# Side-chain changes in a nanobody against an MmcQ/YjbR family protein

The target is an MmcQ/YjbR family DNA-binding protein from a Flavobacteriales bacterium. The site is a helical surface where leucines, valines and a phenylalanine lie among charged and polar residues.

Target sequence: MSDCNYKMLSSNEIGNVLYCKEYQEMIIGVGTFILKFKDEQPKIFLKALLGTKDEYDLKKNHLVEKVFLKTPVKNMMLALSWEELNLSIDLLQVAFLNLEVSEILAVKI

Starting nanobody sequence: QLQLVESGGGLVQAGGSMRLSCAASRNIAYNMVGWHRQAPGKQRELVAKIATRTTYYADSVKGRFTISRDNTKNTVYLQMNSLKVEDTAVYYCAAFDWKDDRYYWGQGTQVTVSS

The two are predicted to dock like this:
């Protein structure tokens, strides 16, 4: 935190995404959790969220209060409501959109 | 896998309006979908993009163009108002496919703005 100029790439009701160009590090705040990702990890996480949404949509299980996602930490899962899942997907998609735009326009973060 | 067909282009006078449509061969409600354009002799540039809840516009079109989506028709629209001669380009629809980790592109539609 002290040696990097983080820029907010996105923010919504569930959290925010900060990006440090110097370390190519993405800090994703979702609810009470903070996820620090480098390289392809943020994209892999977004793919997992989208895959989970697609699976749940196909089954149309209206009785499920929470959708569960595995984490790299054994014995820990994310439990998200449908709304929280959608907000997380939006948070990350907006973050990737803003990152793409800044790279295209050569805008310094 | 994913086919995109643009329509609605043509000739319009400066100051006029035009609406482009991008019809997808399957559900794109959860895809990022965008409009790009390429003027003669220039590089293709992003014009507008829509995520699930959020839109982006290039500075050159803010306030004049509006991107929207009708998920019941698998269609994304670009409403273009107050058109300028410099908006003349081939406009392409693009959608990101998360399974393939790539964009799929339509064949484009010509927009020509005359003075």
């Amino acid at each position: 935190m002290s040696d990097c100029n983080y820029k907010m790439l996105s923010s919504n009701e569930i959290g925010n995404v900060l990006y440090c160009k110097e370390y190519q590090e993405m800090i994703i705040g979702v609810g009470t959790f903070i996820l620090k990702f480098k390289d392809e990890q943020p994209k892999i996480f977004l793919k997992a969220l989208l895959g989970t949404k697609d699976e749940y949509d196909l089954k149309k299980n209206h009785l499920v209060e929470k959708v569960f996602l595995k984490t790299p930490v054994k014995n820990m899962m994310l439990a998200l409501s449908w709304e929280e899942l959608n907000l997380s997907i939006d948070l990350l998609q907006v973050a990737f959109l803003n990152l793409e735009v800044s790279e295209i326009l050569a805008v310094k973060i | 896998q994913l086919q995109l067909v643009e329509s609605g282009g043509g000739l319009v006078q400066a100051g006029g309006s035009m609406r482009l449509s991008c019809a997808a061969s399957r559900n794109i409600a959860y895809n990022m979908v965008g409009w790009h354009r390429q003027a003669p002799g220039k590089q293709r540039e992003l014009v507008a993009k829509i995520a699930t809840r959020t839109t982006y516009y290039a500075d050159s079109v803010k306030g004049r163009f509006t991107i929207s989506r009708d998920n019941t028709k698998n269609t994304v629209y670009l409403q273009m108002n107050s058109l300028k001669v410099e908006d003349t380009a081939v406009y392409y629809c693009a959608a990101f496919d998360w399974k393939d980790d790539r964009y799929y592109w339509g064949q484009g539609t010509q927009v020509t703005v005359s003075s």

Residues are numbered sequentially along each chain, not by an antibody scheme. Every structure and binding outcome described here is computed, not measured. Each trial changes the template, meaning the best design so far, and only a change that improves on it is carried forward.

## Trial 1: W98→F

What does W98→F, a smaller aromatic ring in the binder's CDR3, do?

Prediction: The change is computed to be neutral. W98 rests against target L46 and L50. Phenylalanine keeps both and adds target Q93 and F96, while binder K99 gains contact with target L50 and a salt bridge to D54. The extra contacts bring no clear advantage, so the starting design remains the template.

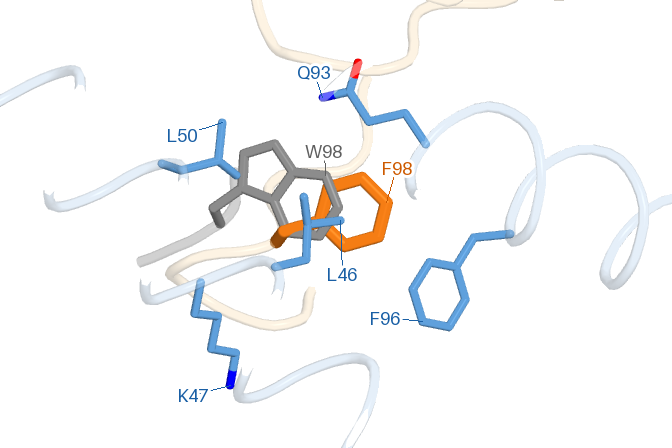
W98→F, with the old side chain in gray, the new one in orange and target L46, K47, L50, Q93 and F96 in blue. The close-ups each come from a single predicted structure, whose polar contacts are dashed; only those that persist from model to model count as bonds in the text.

## Trial 2: T52→N

How does the design respond to T52→N in CDR2?

Prediction: The predicted effect is neutral. Asparagine hydrogen bonds to target D90, as threonine does. Binder A51 gains contact with target L97, but binder R53 loses its salt bridges to target E13 and D90 and its packing against D90. Gains and losses may cancel.

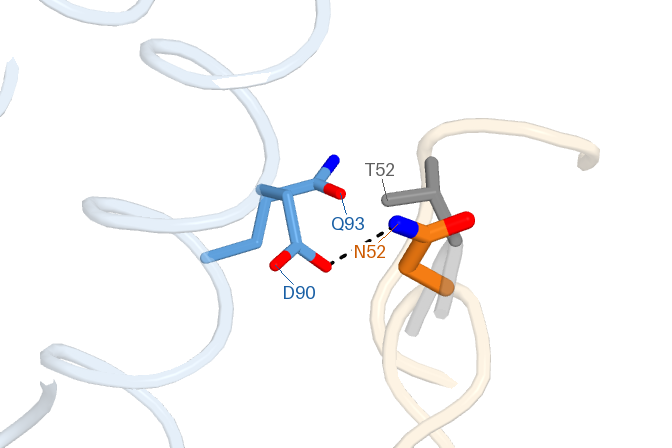
T52→N beside target D90 and Q93.

## Trial 3: D101→Y

What follows from D101→Y, which replaces an acid with an aromatic ring in CDR3?

Prediction: This change is computed to be unfavorable. D101 forms a salt bridge with target K43, whereas the tyrosine variant cannot be placed reliably on the target. Tyrosine is bulky and uncharged, so the loss of a compact partner for the lysine is a plausible cause.

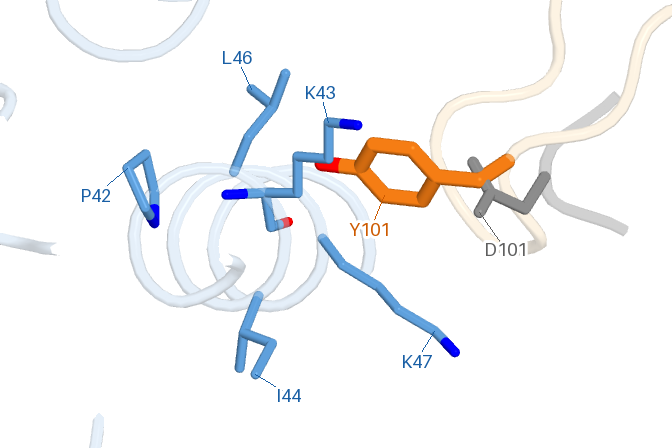
D101→Y near target K43, L46 and K47.

## Trial 4: W98→S

What happens when W98→S puts a small polar residue in CDR3?

Prediction: The computed outcome is about the same as the template's. Tryptophan's packing against target L46 and L50 dwindles to a light touch on L46, K47 and L50. Binder K99, however, gains a backbone hydrogen bond to target K47 and a salt bridge to D54, which may compensate.

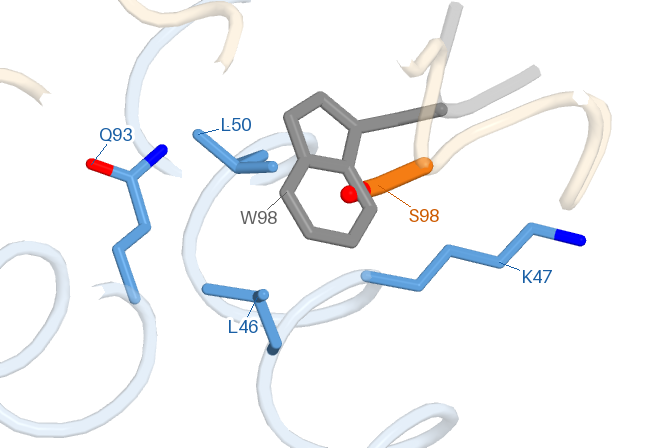
W98→S with target L46, K47, L50 and Q93.

## Trial 5: Y56→L

How does Y56→L, from aromatic to aliphatic in CDR2, fare?

Prediction: It is computed to be neutral. Y56 lies against target L97 and V101, and leucine retains only L97. Binder A51 gains contact with target Q93, and binder T52 adds packing and a backbone hydrogen bond to target D90. Possibly offsetting this, the salt bridges from binder K49 to target E100 and from binder R53 to target D90 disappear.

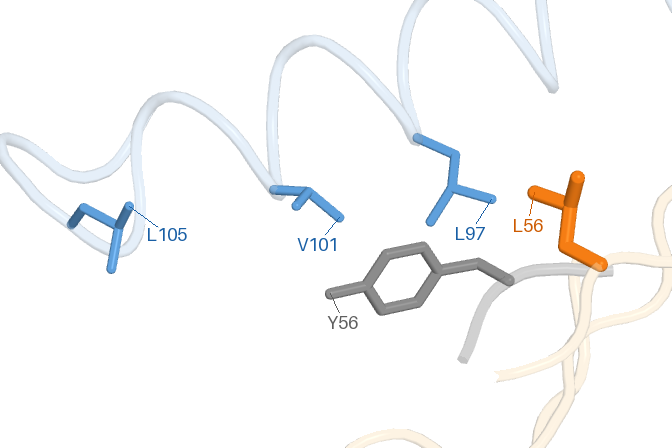
Y56→L facing target L97, V101 and L105.

## Trial 6: Y56→H

What does Y56→H do at the same position?

Prediction: The predicted effect is negative. Tyrosine covers target L97 and V101, but with histidine no dependable binding arrangement emerges. Since leucine is tolerated, histidine's polarity beside these hydrophobic residues is a likelier cause than its smaller size.

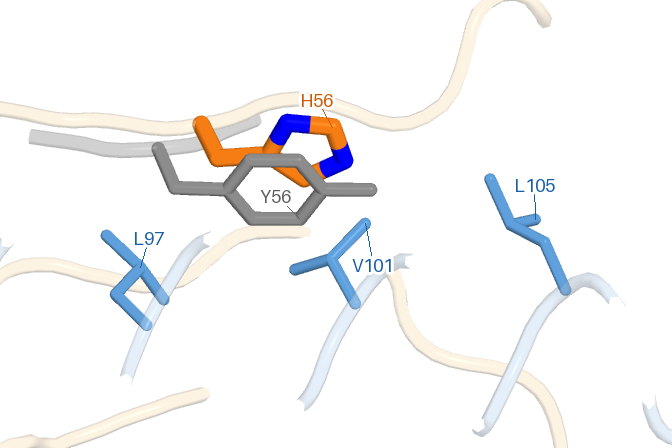
Y56→H alongside target L97, V101 and L105.

## Trial 7: M32→I

What is the effect of M32→I in CDR1?

Prediction: The change is computed to be unfavorable. M32 only grazes target Q93, yet the isoleucine variant has no reliable modelled complex. So slight a contact does not explain the result, though a branched side chain may fit the loop less well than flexible methionine.

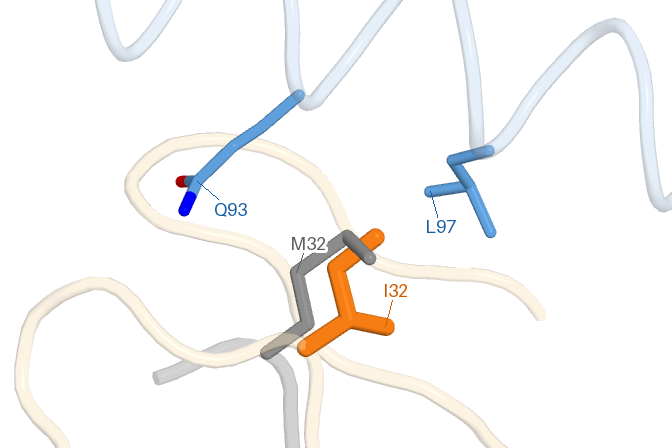
M32→I near target Q93 and L97.

## Trial 8: Y30→F

How does removing a hydroxyl from CDR1, through Y30→F, affect the design?

Prediction: Its predicted effect is negative. Y30 leans on target K53 and makes a backbone hydrogen bond to target Q93, while the variant's placement is uncertain. Phenylalanine could in principle make both contacts, which suggests a role for the hydroxyl that they do not reveal.

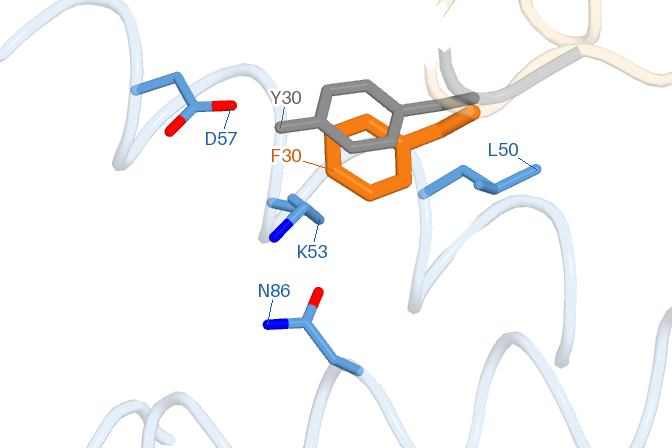
Y30→F among target L50, K53, D57 and N86.

## Trial 9: K49→T

What comes of K49→T in CDR2?

Prediction: Threonine is computed to be unfavorable. K49 both packs against target L97 and forms a salt bridge with target E100. The variant yields no trustworthy complex, perhaps because a short, uncharged side chain offers neither lysine's reach nor its charge.

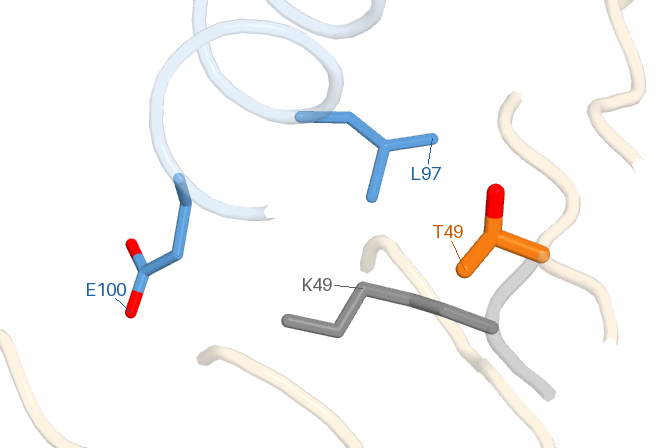
K49→T opposite target L97 and E100.

## Trial 10: M32→N

How does a polar amide in CDR1, M32→N, compare with the template?

Prediction: The predicted effect is negative. Methionine just brushes target Q93, and asparagine leaves the binder without a well-defined position. The contacts again explain little. As hydrophobic isoleucine also does worse, methionine's length and flexibility may be what matters.

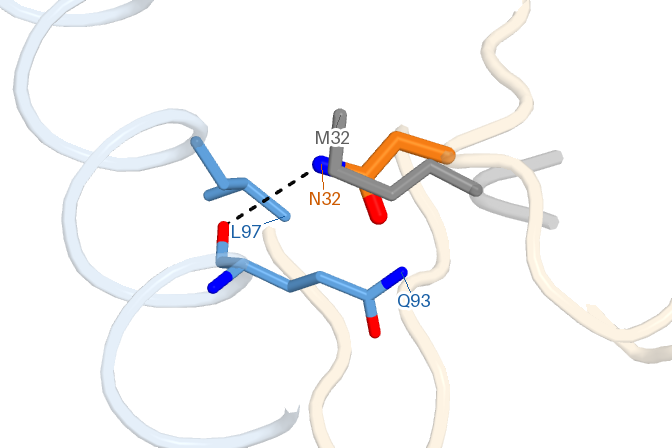
M32→N beside target Q93 and L97.

## Trial 11: K49→R

What happens when K49→R exchanges one positive residue for another in CDR2?

Prediction: The exchange is computed to be unfavorable. Lysine engages target L97 and E100, but arginine gives no convincing complex. Taken with the threonine result, this suggests that shape matters here, and that arginine's broad guanidinium group may not fit.

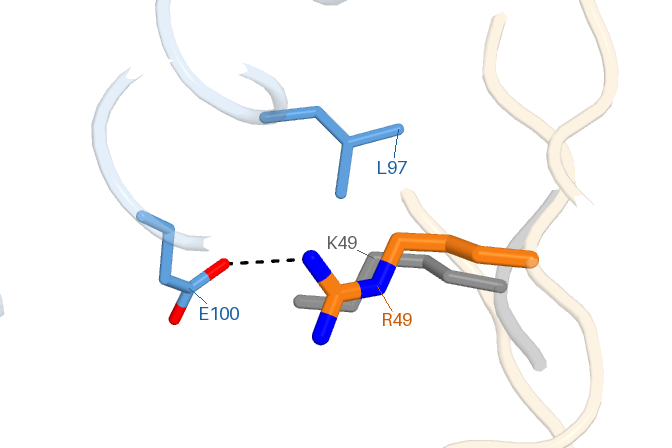
K49→R with target L97 and E100.

## Trial 12: D101→E

What does lengthening a CDR3 acid, through D101→E, do?

Prediction: Here the predicted effect is negative. Glutamate keeps the charge that pairs D101 with target K43, yet the variant cannot be positioned with confidence. The salt bridge or the loop's shape may depend on aspartate's shorter reach.

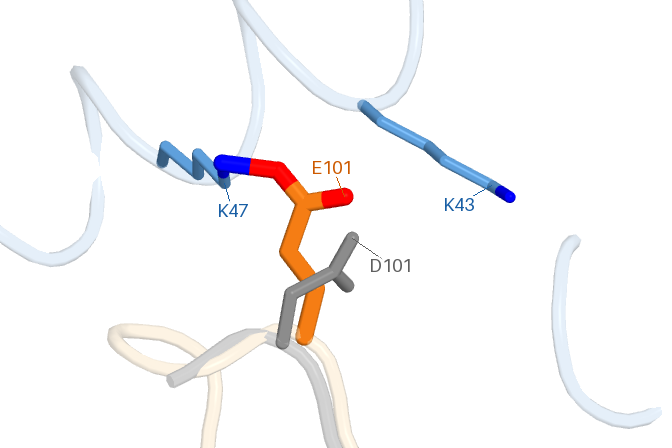
D101→E near target K43 and K47.

## Trial 13: T52→A

How does trimming a CDR2 side chain with T52→A turn out?

Prediction: The change is computed to be favorable, and A52 enters the template. Threonine's hydrogen bond to target D90 gives way to simple packing against that residue, and binder A51 gains contact with target L97. Asparagine also gains that contact without benefit, but loses binder R53's salt bridges. A small methyl group may let the loop settle with less disturbance.

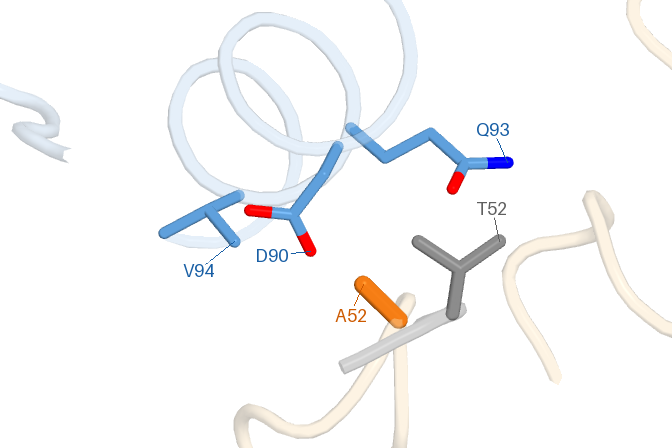
T52→A beside target D90, Q93 and V94.

## Trial 14: A51→F

What does A51→F, one position earlier in CDR2, do?

Prediction: The predicted effect is strongly negative. A51 sits directly against target L97, and with phenylalanine no reliable complex is obtained. There is probably no room for a ring where a methyl group already meets the helix.

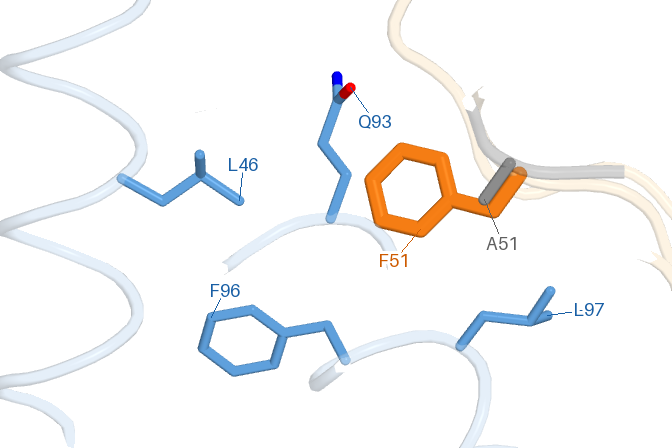
A51→F among target L46, Q93, F96 and L97.

## Trial 15: Y30→G

What follows when Y30→G removes a CDR1 side chain entirely?

Prediction: Glycine is computed to be unfavorable. In the current template, Y30 lies against target L50, K53, I89 and Q93, with a hydrogen bond to K53 and a backbone hydrogen bond to Q93. The variant has no clear placement, plausibly because glycine gives up the packing and loosens the loop.

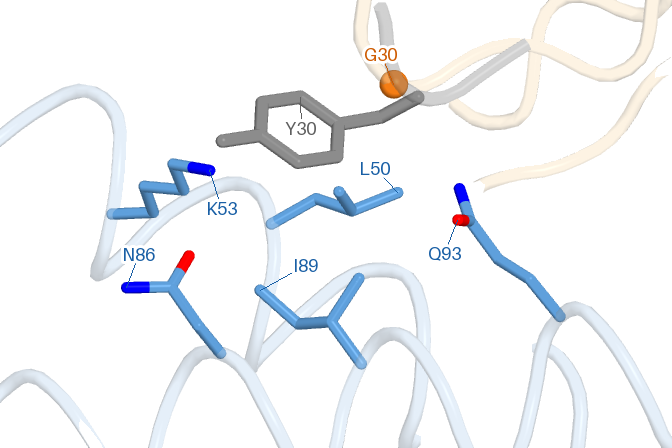
Y30→G with target L50, K53, N86, I89 and Q93.

## Trial 16: W98→F

How does W98→F in CDR3 fare now that the template carries A52?

Prediction: The predicted effect is positive, and F98 is carried forward. Tryptophan here contacts target K43, L46, L50 and F96. Phenylalanine meets L46, Q93 and F96, while binder K99 takes up the contact with target L50. The smaller ring may fit better between the helices. Because the same change is neutral in trial 1, its benefit appears to depend on A52.

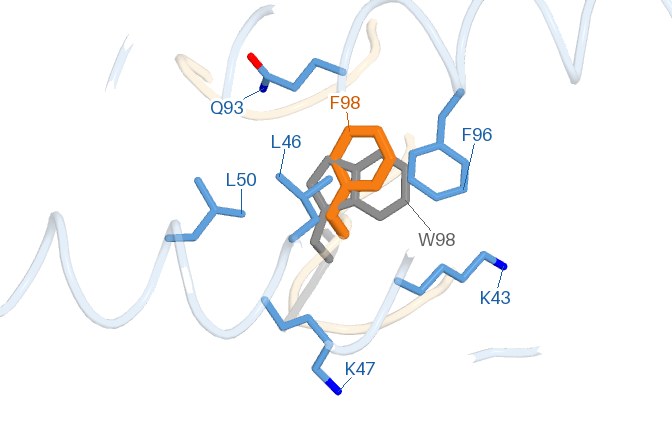
W98→F among target K43, L46, L50, Q93 and F96.

## Trial 17: N31→M

What is the effect of N31→M in CDR1?

Prediction: It is computed to be favorable, so M31 joins the template. Asparagine scarcely reaches target Q93, and methionine makes no consistent target contact. Binder Y30 even loses its hydrogen bond and packing with target K53. The contacts do not explain the gain, although an effect on the loop's conformation is possible.

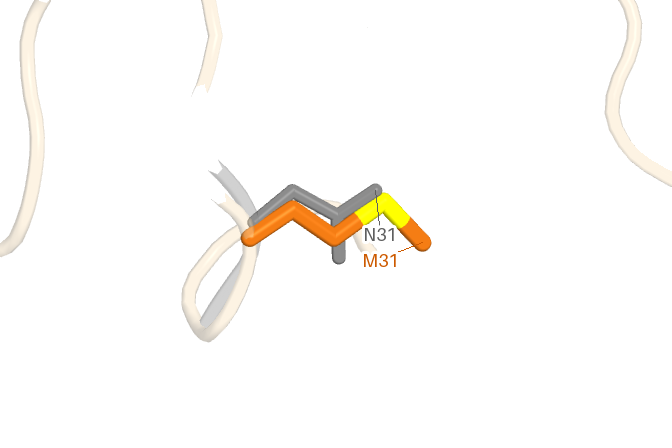
N31→M, with no target residue near enough to be drawn.

## Trial 18: Y56→F

What happens when Y56→F removes a hydroxyl from CDR2?

Prediction: The predicted effect is neutral, and the template keeps Y56. Both rings rest on target V101. In line with the leucine and histidine results, hydrophobic surface seems to matter more here than the hydroxyl.

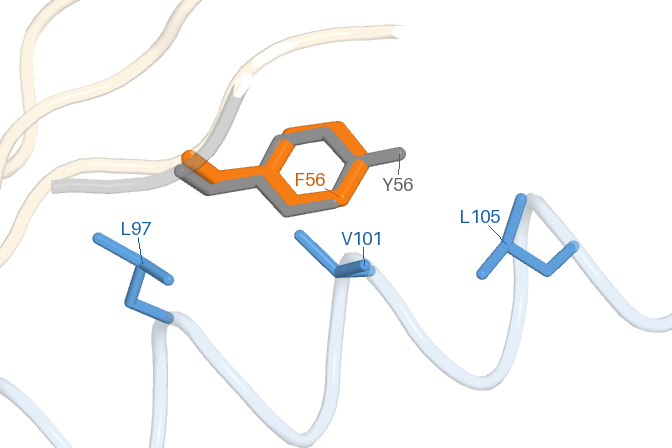
Y56→F facing target L97, V101 and L105.

## The best design

The best design carries N31→M + T52→A + W98→F. Their combined predicted effect relative to the start is strongly positive, and the interface is modelled with confidence.

Final nanobody sequence: QLQLVESGGGLVQAGGSMRLSCAASRNIAYMMVGWHRQAPGKQRELVAKIAARTTYYADSVKGRFTISRDNTKNTVYLQMNSLKVEDTAVYYCAAFDFKDDRYYWGQGTQVTVSS

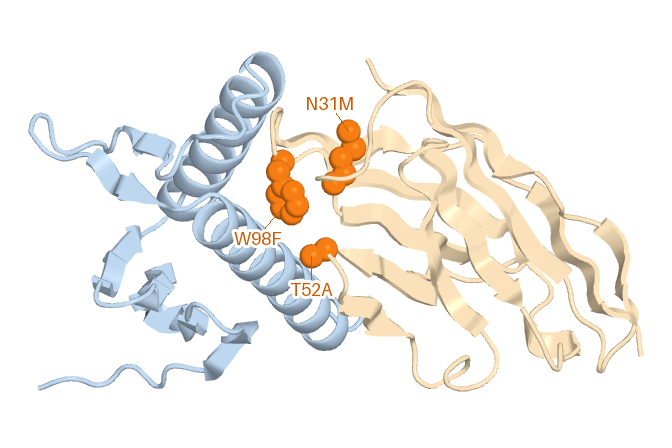
The whole final complex, with the target in pale blue, the binder in pale orange and the changed side chains M31, A52 and F98 as orange spheres.

## What this target wants from a binder

The predictions favor a hydrophobic center with closely matched side-chain sizes. Binder F98 meets target L46, Q93 and F96, while binder M32 and A51 cover target L97, and binder T54 and Y56 cover target V94 and V101. Alanine is preferred at binder positions 51 and 52, and methionine at 31 and 32, though M31 has no steady target contact. Position 56 accepts tyrosine, phenylalanine or leucine. Position 98 is tolerant in the starting design, with phenylalanine ahead of tryptophan once A52 is present.

Around this center, the models favor specific polar partners: binder K49 and Y103 for target E100, binder D101 for target K43, and binder K99 for target D54. Binder Y30, which engages target L50 and Q93, is best left as tyrosine.

The predictions argue against bulk at binder position 51, histidine at 56, and shorter side chains at 32. They also disfavor even the conservative changes Y30→F, K49→R and D101→E, where keeping the ring or the charge is not enough.